The starting design was an antibody Fv modelled against the archaeal large ribosomal subunit protein uL23. It sat with its heavy-chain loops across a largely hydrophobic surface and its light-chain loops beside the target's C-terminal helix and tail. All structures and outcomes described here were computed, and experiments might tell a different story.

Target sequence: MKNYDVLINPLTTEKSVRLMETENKLTFIVAKNASKKMIKDAAETLFSLKVKKVNTHNNLGKKIAVVTLHPDFNAMDVATKLGII

Starting design: VH: EVQLVQSGAEVKKPGESLKISCKGSGYDFYADSISWVRQMPGKGLEWMGFIIPLFGMTNYAPSFQGQVTISADKSISTAYLQWSSLKASDTAMYYCARRDLKIFKEYSFSWGQGTLVTVSS VL: DIQMTQSPSSLSASVGDRVTITCRASQSVSKYTAWYQQKPGKAPKLLIYAITQLQSGVPSRFSGSGSGTDFTLTISSLQPEDFATYYCQQEFARPRTFGQGTKVEIK

Here is the predicted structure of the unmutated complex.
């Protein structure tokens, strides 16, 4: 699975934005068969950032990844640069 | 290195449709955002909107929302700007501009050469 | 929308002069700004990003400064090839917006 097949969509719900602001986290819909390592590697490679950890859960048949950034990176800054907010 | 090559100049009549293209050279097209910028004759630069091909996400400036369609074909590294019904006021130079999504790398930033669109009766 | 207001709209200067162009954002844009140079019949060229960062291949006579809402492009010693129109841009908020431009003419 290629890195750009792992991350499907960023989420910009009110909760996801709050996580960016308060917990330094980005939220993505990811491929159902993507492991936490694959998600970490994809985010780090595609965006040149460092990931502290990845948590995943299923919601309404979609796999959701909550990606905690290394403290050297600011999630709001990353989201602004990506144009997702 | 990404280079952006735009389709050639267009001469059209009001009411006609048009789709102009912006082809990126290089294989990391997914790691880019592509913006479209209008420059009316003798005027400044206007940001129209952008697409992130990785996600298929588009965003439009309010004055262009519903007026144009931005799209991309990732398989051929090409972004498009499209009108369903041209107006004389659409006469302008149209640029595409590319920015690397990598967060803290030096900006990889480039502009296409422009596509002149002339709409006249 | 965040408005970007450039000053002056045009200026005339001699080769060797120090030229300063200012840009004011209607609200804070943090560090997400850029400066472009455009010559007649050409696509814009990025000069400065993130307030102060010089794009690769841009001469060191160009510099950027400022913070928050007020940004400045400086050309320390104007050269004949620097006559052009200069634009600031914010990339902080959607929609991205440009200043109206500053035309620099050589006396």

Residues are numbered sequentially along each chain. Heavy-chain Leu54 and Phe55 in CDR-H2 lay against the target's N-terminal region, while heavy-chain Leu101 and Ile103 in CDR-H3 reached target Phe47 and Leu82. Light-chain Tyr32, Arg94 and Arg96 made hydrogen bonds to target Asp77, Ile85 and Thr80, respectively.

The first design combined heavy-chain I52E and F104P. Ile52 had grazed target Leu82, and Phe104 had rested on target Phe73. The pair ranked lower than the starting design, and no reliable pose emerged. A charge beside a hydrophobic surface or the loss of an aromatic contact could each have been responsible.

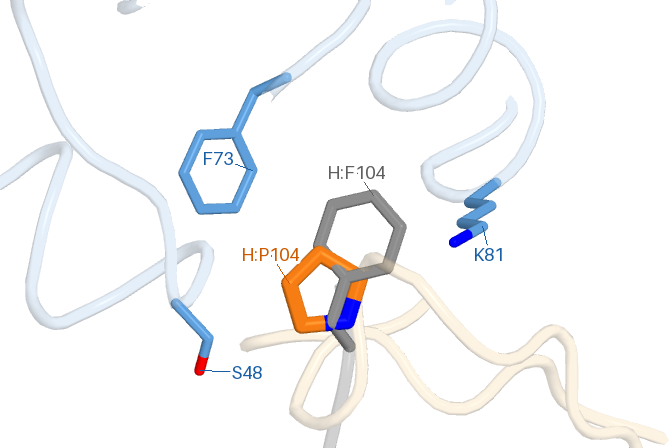
Heavy-chain F104P is shown with the old side chain in gray, the new one in orange, and target Ser48, Phe73 and Lys81 in blue. Dashes in these pictures mark polar contacts in a single prediction; the description keeps to bonds found in a majority of the models.

Heavy-chain F55Y and D100N came next. Phe55 had covered target Leu7 through Pro10 and Phe28, whereas Asp100 had no lasting partner. Predicted affinity decreased sharply. The complex could not be placed with confidence, so a poorly accommodated tyrosine hydroxyl was only one possible cause.

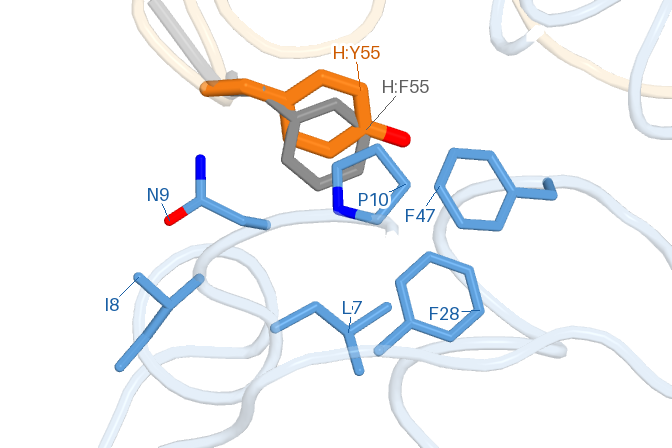
Heavy-chain F55Y is shown with target Leu7 through Pro10, Phe28 and Phe47.

Heavy-chain I103V was paired with light-chain Q53K. Ile103 had shared a backbone hydrogen bond with target Phe47 and touched target Val78, Lys81 and Leu82, while Gln53 made no regular contact. The ranking hardly moved. Valine met target Leu49 and Phe73 instead, perhaps trading one hydrophobic seat for another, and the new lysine stayed unengaged.

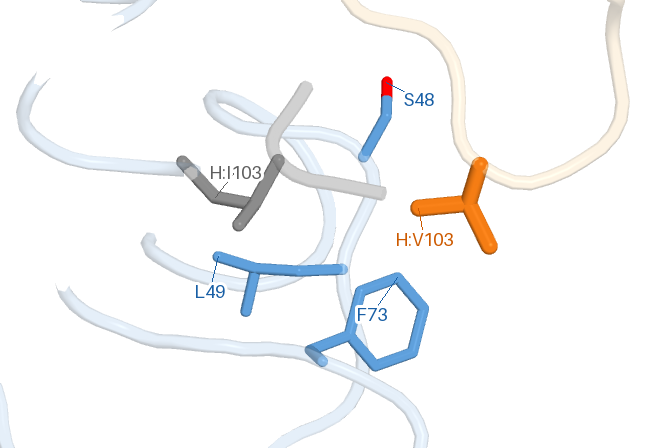
Heavy-chain I103V is shown near target Ser48, Leu49 and Phe73, with the old binder superimposed on the new pose.

Heavy-chain K102G removed a side chain lying against target Ser48, and light-chain F92L replaced a ring that brushed target Thr80. Predicted affinity was essentially unchanged. Both new residues touched the target only lightly. Heavy-chain Ile103 lost its backbone hydrogen bond, but light-chain Arg94 gained one to the backbone of target Ile84, which may have compensated.

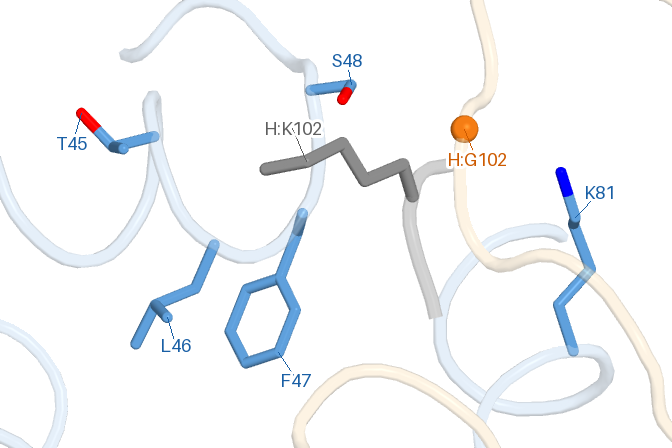
Heavy-chain K102G is shown with target Thr45 through Ser48 and Lys81.

Heavy-chain L54M and F55L altered two neighbors, the first resting on target Tyr4, Leu46 and Phe47, the second on target Leu7 through Pro10 and Phe28. This design ranked level with the start. Methionine retained target Tyr4 and Leu46, and leucine only target Leu7. New CDR-H3 contacts with target Leu46 and Lys81 possibly offset the reduced coverage.

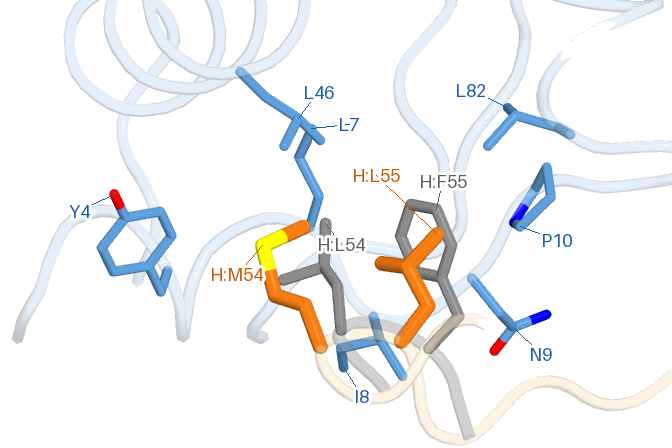
Heavy-chain L54M and F55L are shown with target Tyr4, Leu7 through Pro10, Leu46 and Leu82.

Another design joined heavy-chain F55I, on that same N-terminal patch, to heavy-chain Y107L, where tyrosine had leaned on target Lys81. The combination was computed to be strongly unfavorable. It gave no trustworthy pose, so the contacts could not explain the loss.

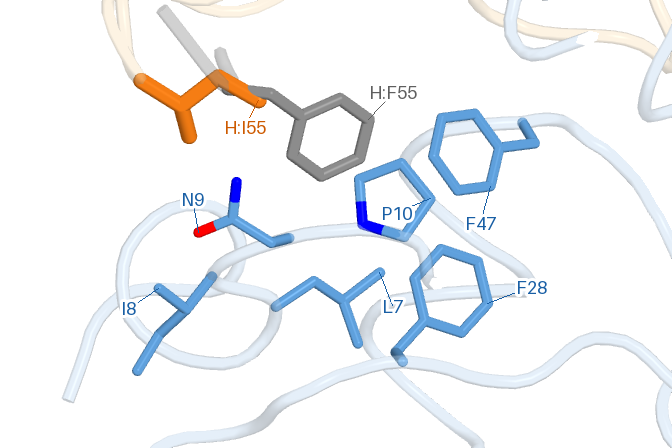
Heavy-chain F55I is overlaid on the earlier design's pose, with target Leu7 through Pro10, Phe28 and Phe47.

Heavy-chain K105V accompanied light-chain R94K. Lys105 had no settled contact, while Arg94 lay against target Ile85 and bonded to its backbone. Predicted affinity increased greatly, and this design became the current lead. Val105 grazed target Ser48, and Lys94 stayed on target Ile85 while bonding to the backbone of target Gly83. Heavy-chain Phe50 and Phe55 both gained target Leu82, although other CDR-H2 contacts lapsed. Repacking around that leucine may have helped, but neither substitution could be credited alone.

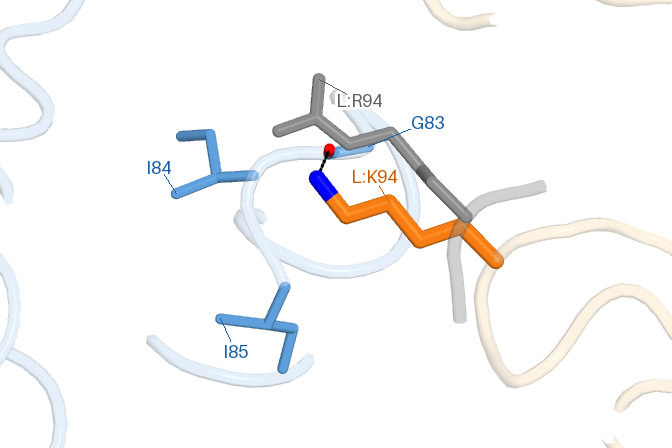
Light-chain R94K is shown with target Gly83, Ile84 and Ile85.

On this background, heavy-chain Y30F removed the hydroxyl from a ring touching target Tyr4, and light-chain E91Q neutralized a residue at the edge of target Thr80. The design ranked far worse. Phe30 still met target Tyr4, but Gln91 had no persistent contact. Heavy-chain Phe50, Ile52 and Phe55 all lost target Leu82, again suggesting that this packing mattered.

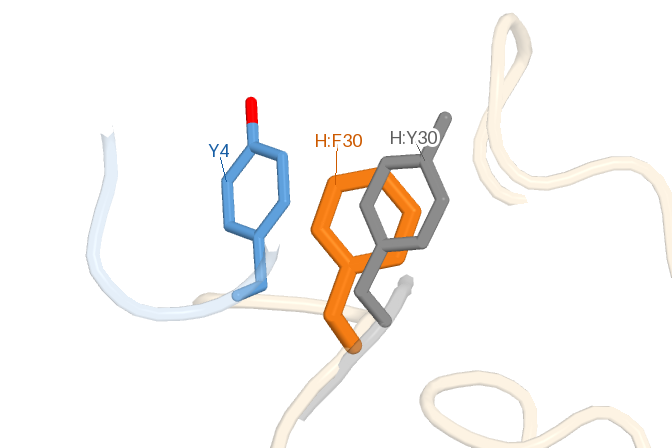
Heavy-chain Y30F is shown beside target Tyr4.

Heavy-chain D100P and Y107D both concerned target Lys81, which Asp100 held through a backbone hydrogen bond and Tyr107 now only skimmed. Together they were predicted to stabilize the complex, and both were carried forward. Pro100 preserved the bond, while Asp107 made no consistent contact. Light-chain Tyr32 gained a bond to the backbone of target Asp77, and light-chain Ala93 reached target Ile85. Proline may have stiffened the loop in a useful shape.

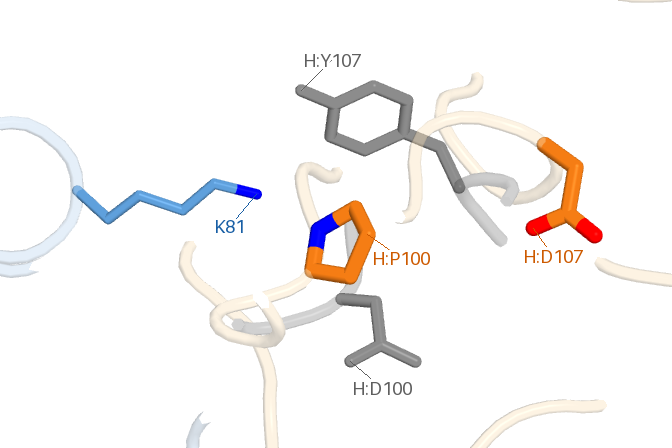
Heavy-chain D100P and Y107D are shown with target Lys81.

Heavy-chain R99G was then tried with light-chain A93S. Arg99 had pressed its positive charge close to target Lys81, and Ala93 had touched target Ile85. The computed effect was neutral, leaving the current lead in place. Gly99 lost contact and Ser93 kept little. Target Lys81 swapped a salt bridge with heavy-chain Glu106 for one with heavy-chain Asp107, so gains and losses may have cancelled.

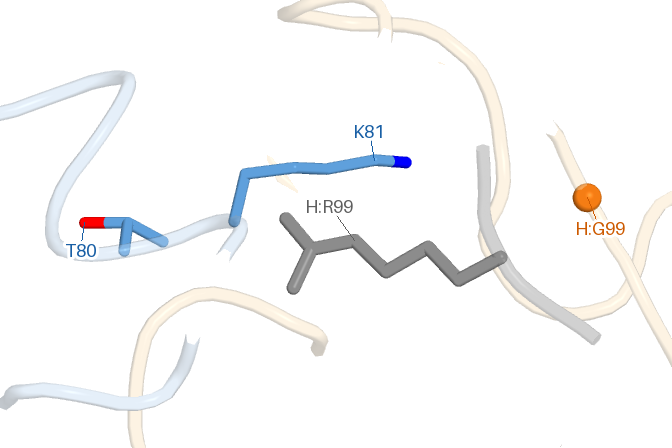
Heavy-chain R99G is shown with target Thr80 and Lys81.

Heavy-chain Y30L and R99N replaced the ring on target Tyr4 and that same arginine beside target Lys81. This design ranked higher and became the current lead. Leu30 kept the contact with target Tyr4, while Asn99 had no stable partner. Relief of charge repulsion was plausible, but glycine had also removed the charge without a net gain, so the replacement chosen or the accompanying substitution probably counted too.

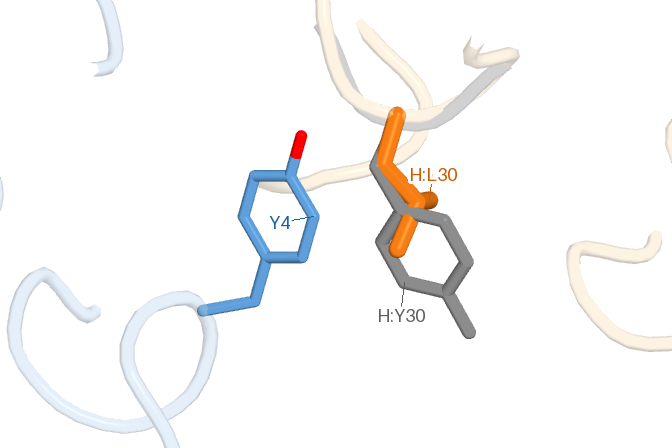
Heavy-chain Y30L is shown beside target Tyr4.

Heavy-chain L54Y and F104Y introduced tyrosines where Leu54 had met target Tyr4 and Leu46, and Phe104 had met target Phe73. Predicted affinity decreased. Yet Tyr54 bonded to the backbone of target Asn3, and Tyr104 to target Asp77 and the backbone of target Asn74. These hydrogen bonds may not have repaid the cost of stripping water from the hydroxyls, and heavy-chain Asp28 also lost its packing against target Tyr4.

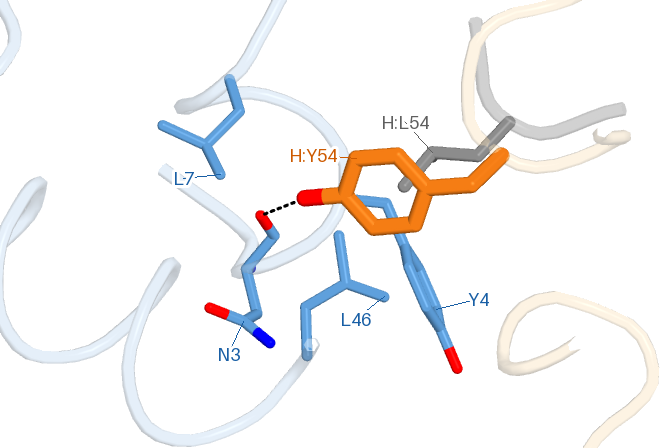
Heavy-chain L54Y is shown with target Asn3, Tyr4, Leu7 and Leu46.

Heavy-chain D107E lengthened an unengaged acid, while light-chain K94R restored arginine where lysine lay on target Ile85. The design ranked alongside the current lead and was not retained. Glu107 remained free, and Arg94 kept the same partner. This hinted that the earlier large gain owed more to heavy-chain K105V, although the background had since changed.

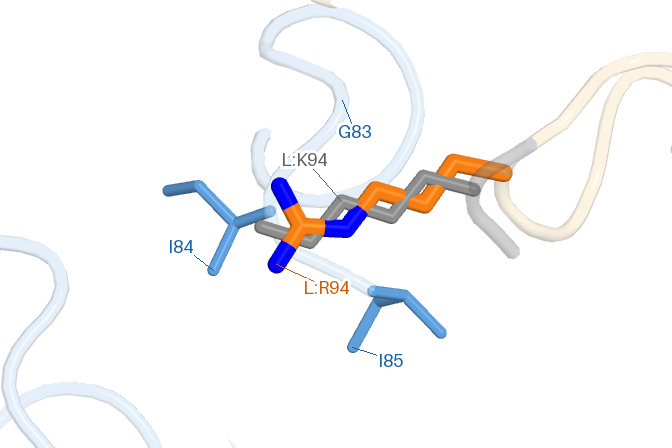
Light-chain K94R is shown with target Gly83, Ile84 and Ile85.

Heavy-chain F50Y and L101G followed. Phe50 had covered target Leu82 and Gly83, and Leu101 had sat among target Leu46, Phe47 and Lys81. The pair was predicted to destabilize the complex severely. Tyr50 bonded to the backbone of target Gly83 but left target Leu82, as did heavy-chain Ile52, and Gly101 made only glancing contacts. Removing the leucine side chain likely left a hydrophobic gap, though its share of the loss was not isolated.

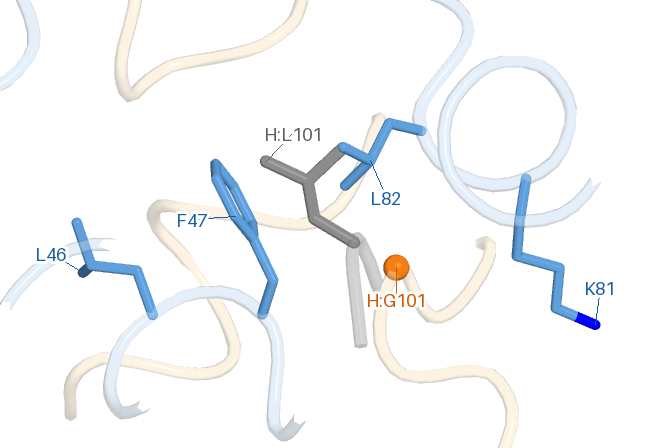
Heavy-chain L101G is shown with target Leu46, Phe47, Lys81 and Leu82.

Heavy-chain F50A removed the ring over target Leu82 and Gly83, and light-chain Y32R replaced a tyrosine that bonded to target Asp77 and touched target Thr80. Predicted affinity held steady, and the current lead stood. Ala50 lost contact. Arg32 took over a salt bridge to target Asp77 from light-chain Lys31 but approached the like charge of target Lys81. Either the ring was dispensable or the rearranged polar contacts masked its loss.

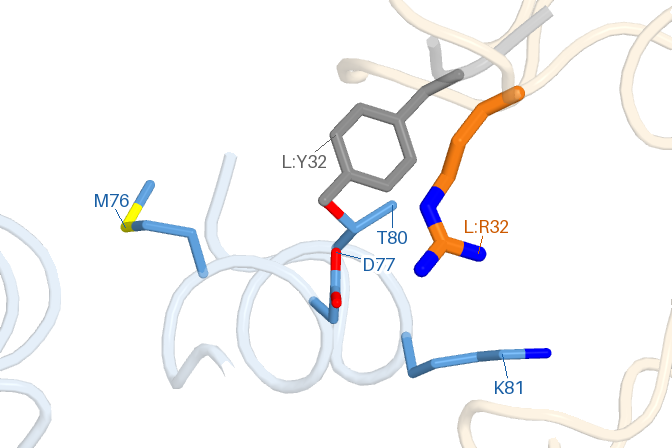
Light-chain Y32R is shown with target Met76, Asp77, Thr80 and Lys81.

Heavy-chain F55Y was combined with heavy-chain P100N. Phe55 now spanned target Leu7 through Pro10, Leu46 and Leu82, while the Pro100 backbone bonded to target Lys81. The design ranked much lower. Asn100 kept that bond, but Tyr55 lost target Leu7 and Leu82, and heavy-chain Leu101 lost target Phe47. The hydroxyl may have displaced the ring, although both designs containing Tyr55 also contained Asn100, leaving their effects inseparable.

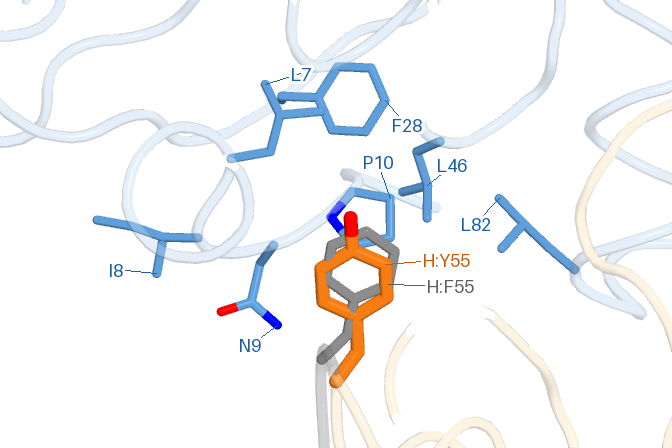
Heavy-chain F55Y is shown with target Leu7 through Pro10, Phe28, Leu46 and Leu82.

Heavy-chain D28T and F55L changed an aspartate hydrogen-bonded to target Tyr4 and the ring spanning the target's N-terminal patch, Leu46 and Leu82. The result was computed to be highly unfavorable, with no dependable pose. Because heavy-chain Leu55 had been tolerated earlier, the loss might have reflected the missing aspartate or a greater reliance on phenylalanine after repacking.

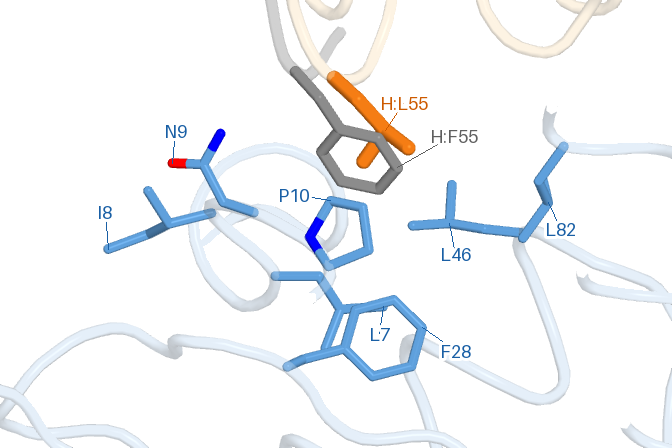
Heavy-chain F55L is shown with target Leu7 through Pro10, Phe28, Leu46 and Leu82.

The best design overall carried heavy-chain Y30L, R99N, D100P, K105V and Y107D, together with light-chain R94K. It ranked far higher than the start, and its interface was predicted with confidence.

Final design: VH: EVQLVQSGAEVKKPGESLKISCKGSGYDFLADSISWVRQMPGKGLEWMGFIIPLFGMTNYAPSFQGQVTISADKSISTAYLQWSSLKASDTAMYYCARNPLKIFVEDSFSWGQGTLVTVSS VL: DIQMTQSPSSLSASVGDRVTITCRASQSVSKYTAWYQQKPGKAPKLLIYAITQLQSGVPSRFSGSGSGTDFTLTISSLQPEDFATYYCQQEFAKPRTFGQGTKVEIK

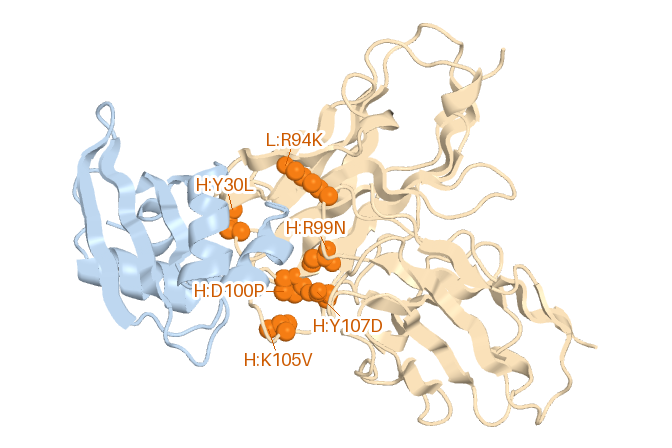
The whole final complex is shown with the target in pale blue, the binder in pale orange, and side chains that differ from the start as orange spheres.

The predictions favored hydrophobic coverage of target Leu7 through Pro10, Leu46, Phe47 and Leu82. Heavy-chain Phe55 and Leu101 supplied much of it, supported by heavy-chain Ile52 and Leu54. At the margins, heavy-chain Asp28 and Leu30 met target Tyr4, and heavy-chain Phe104 met target Phe73. Polar recognition came from the CDR-H3 backbone at target Phe47 and Lys81, and from light-chain Lys31, Tyr32 and Arg96 at target Asp77 and Thr80. The preferred CDR-H3 had neutral Asn99, Pro100, Val105 and an acid at 107, although each arrived as part of a pair. Either lysine or arginine served at light-chain position 94.

The predictions disfavored designs that put charge or hydroxyls into the hydrophobic contacts, cut heavy-chain Leu101 back to glycine, or drew several CDR-H2 residues away from target Leu82. Extra hydrogen bonds did not rescue those designs, and the models generally preferred to keep the nonpolar packing intact.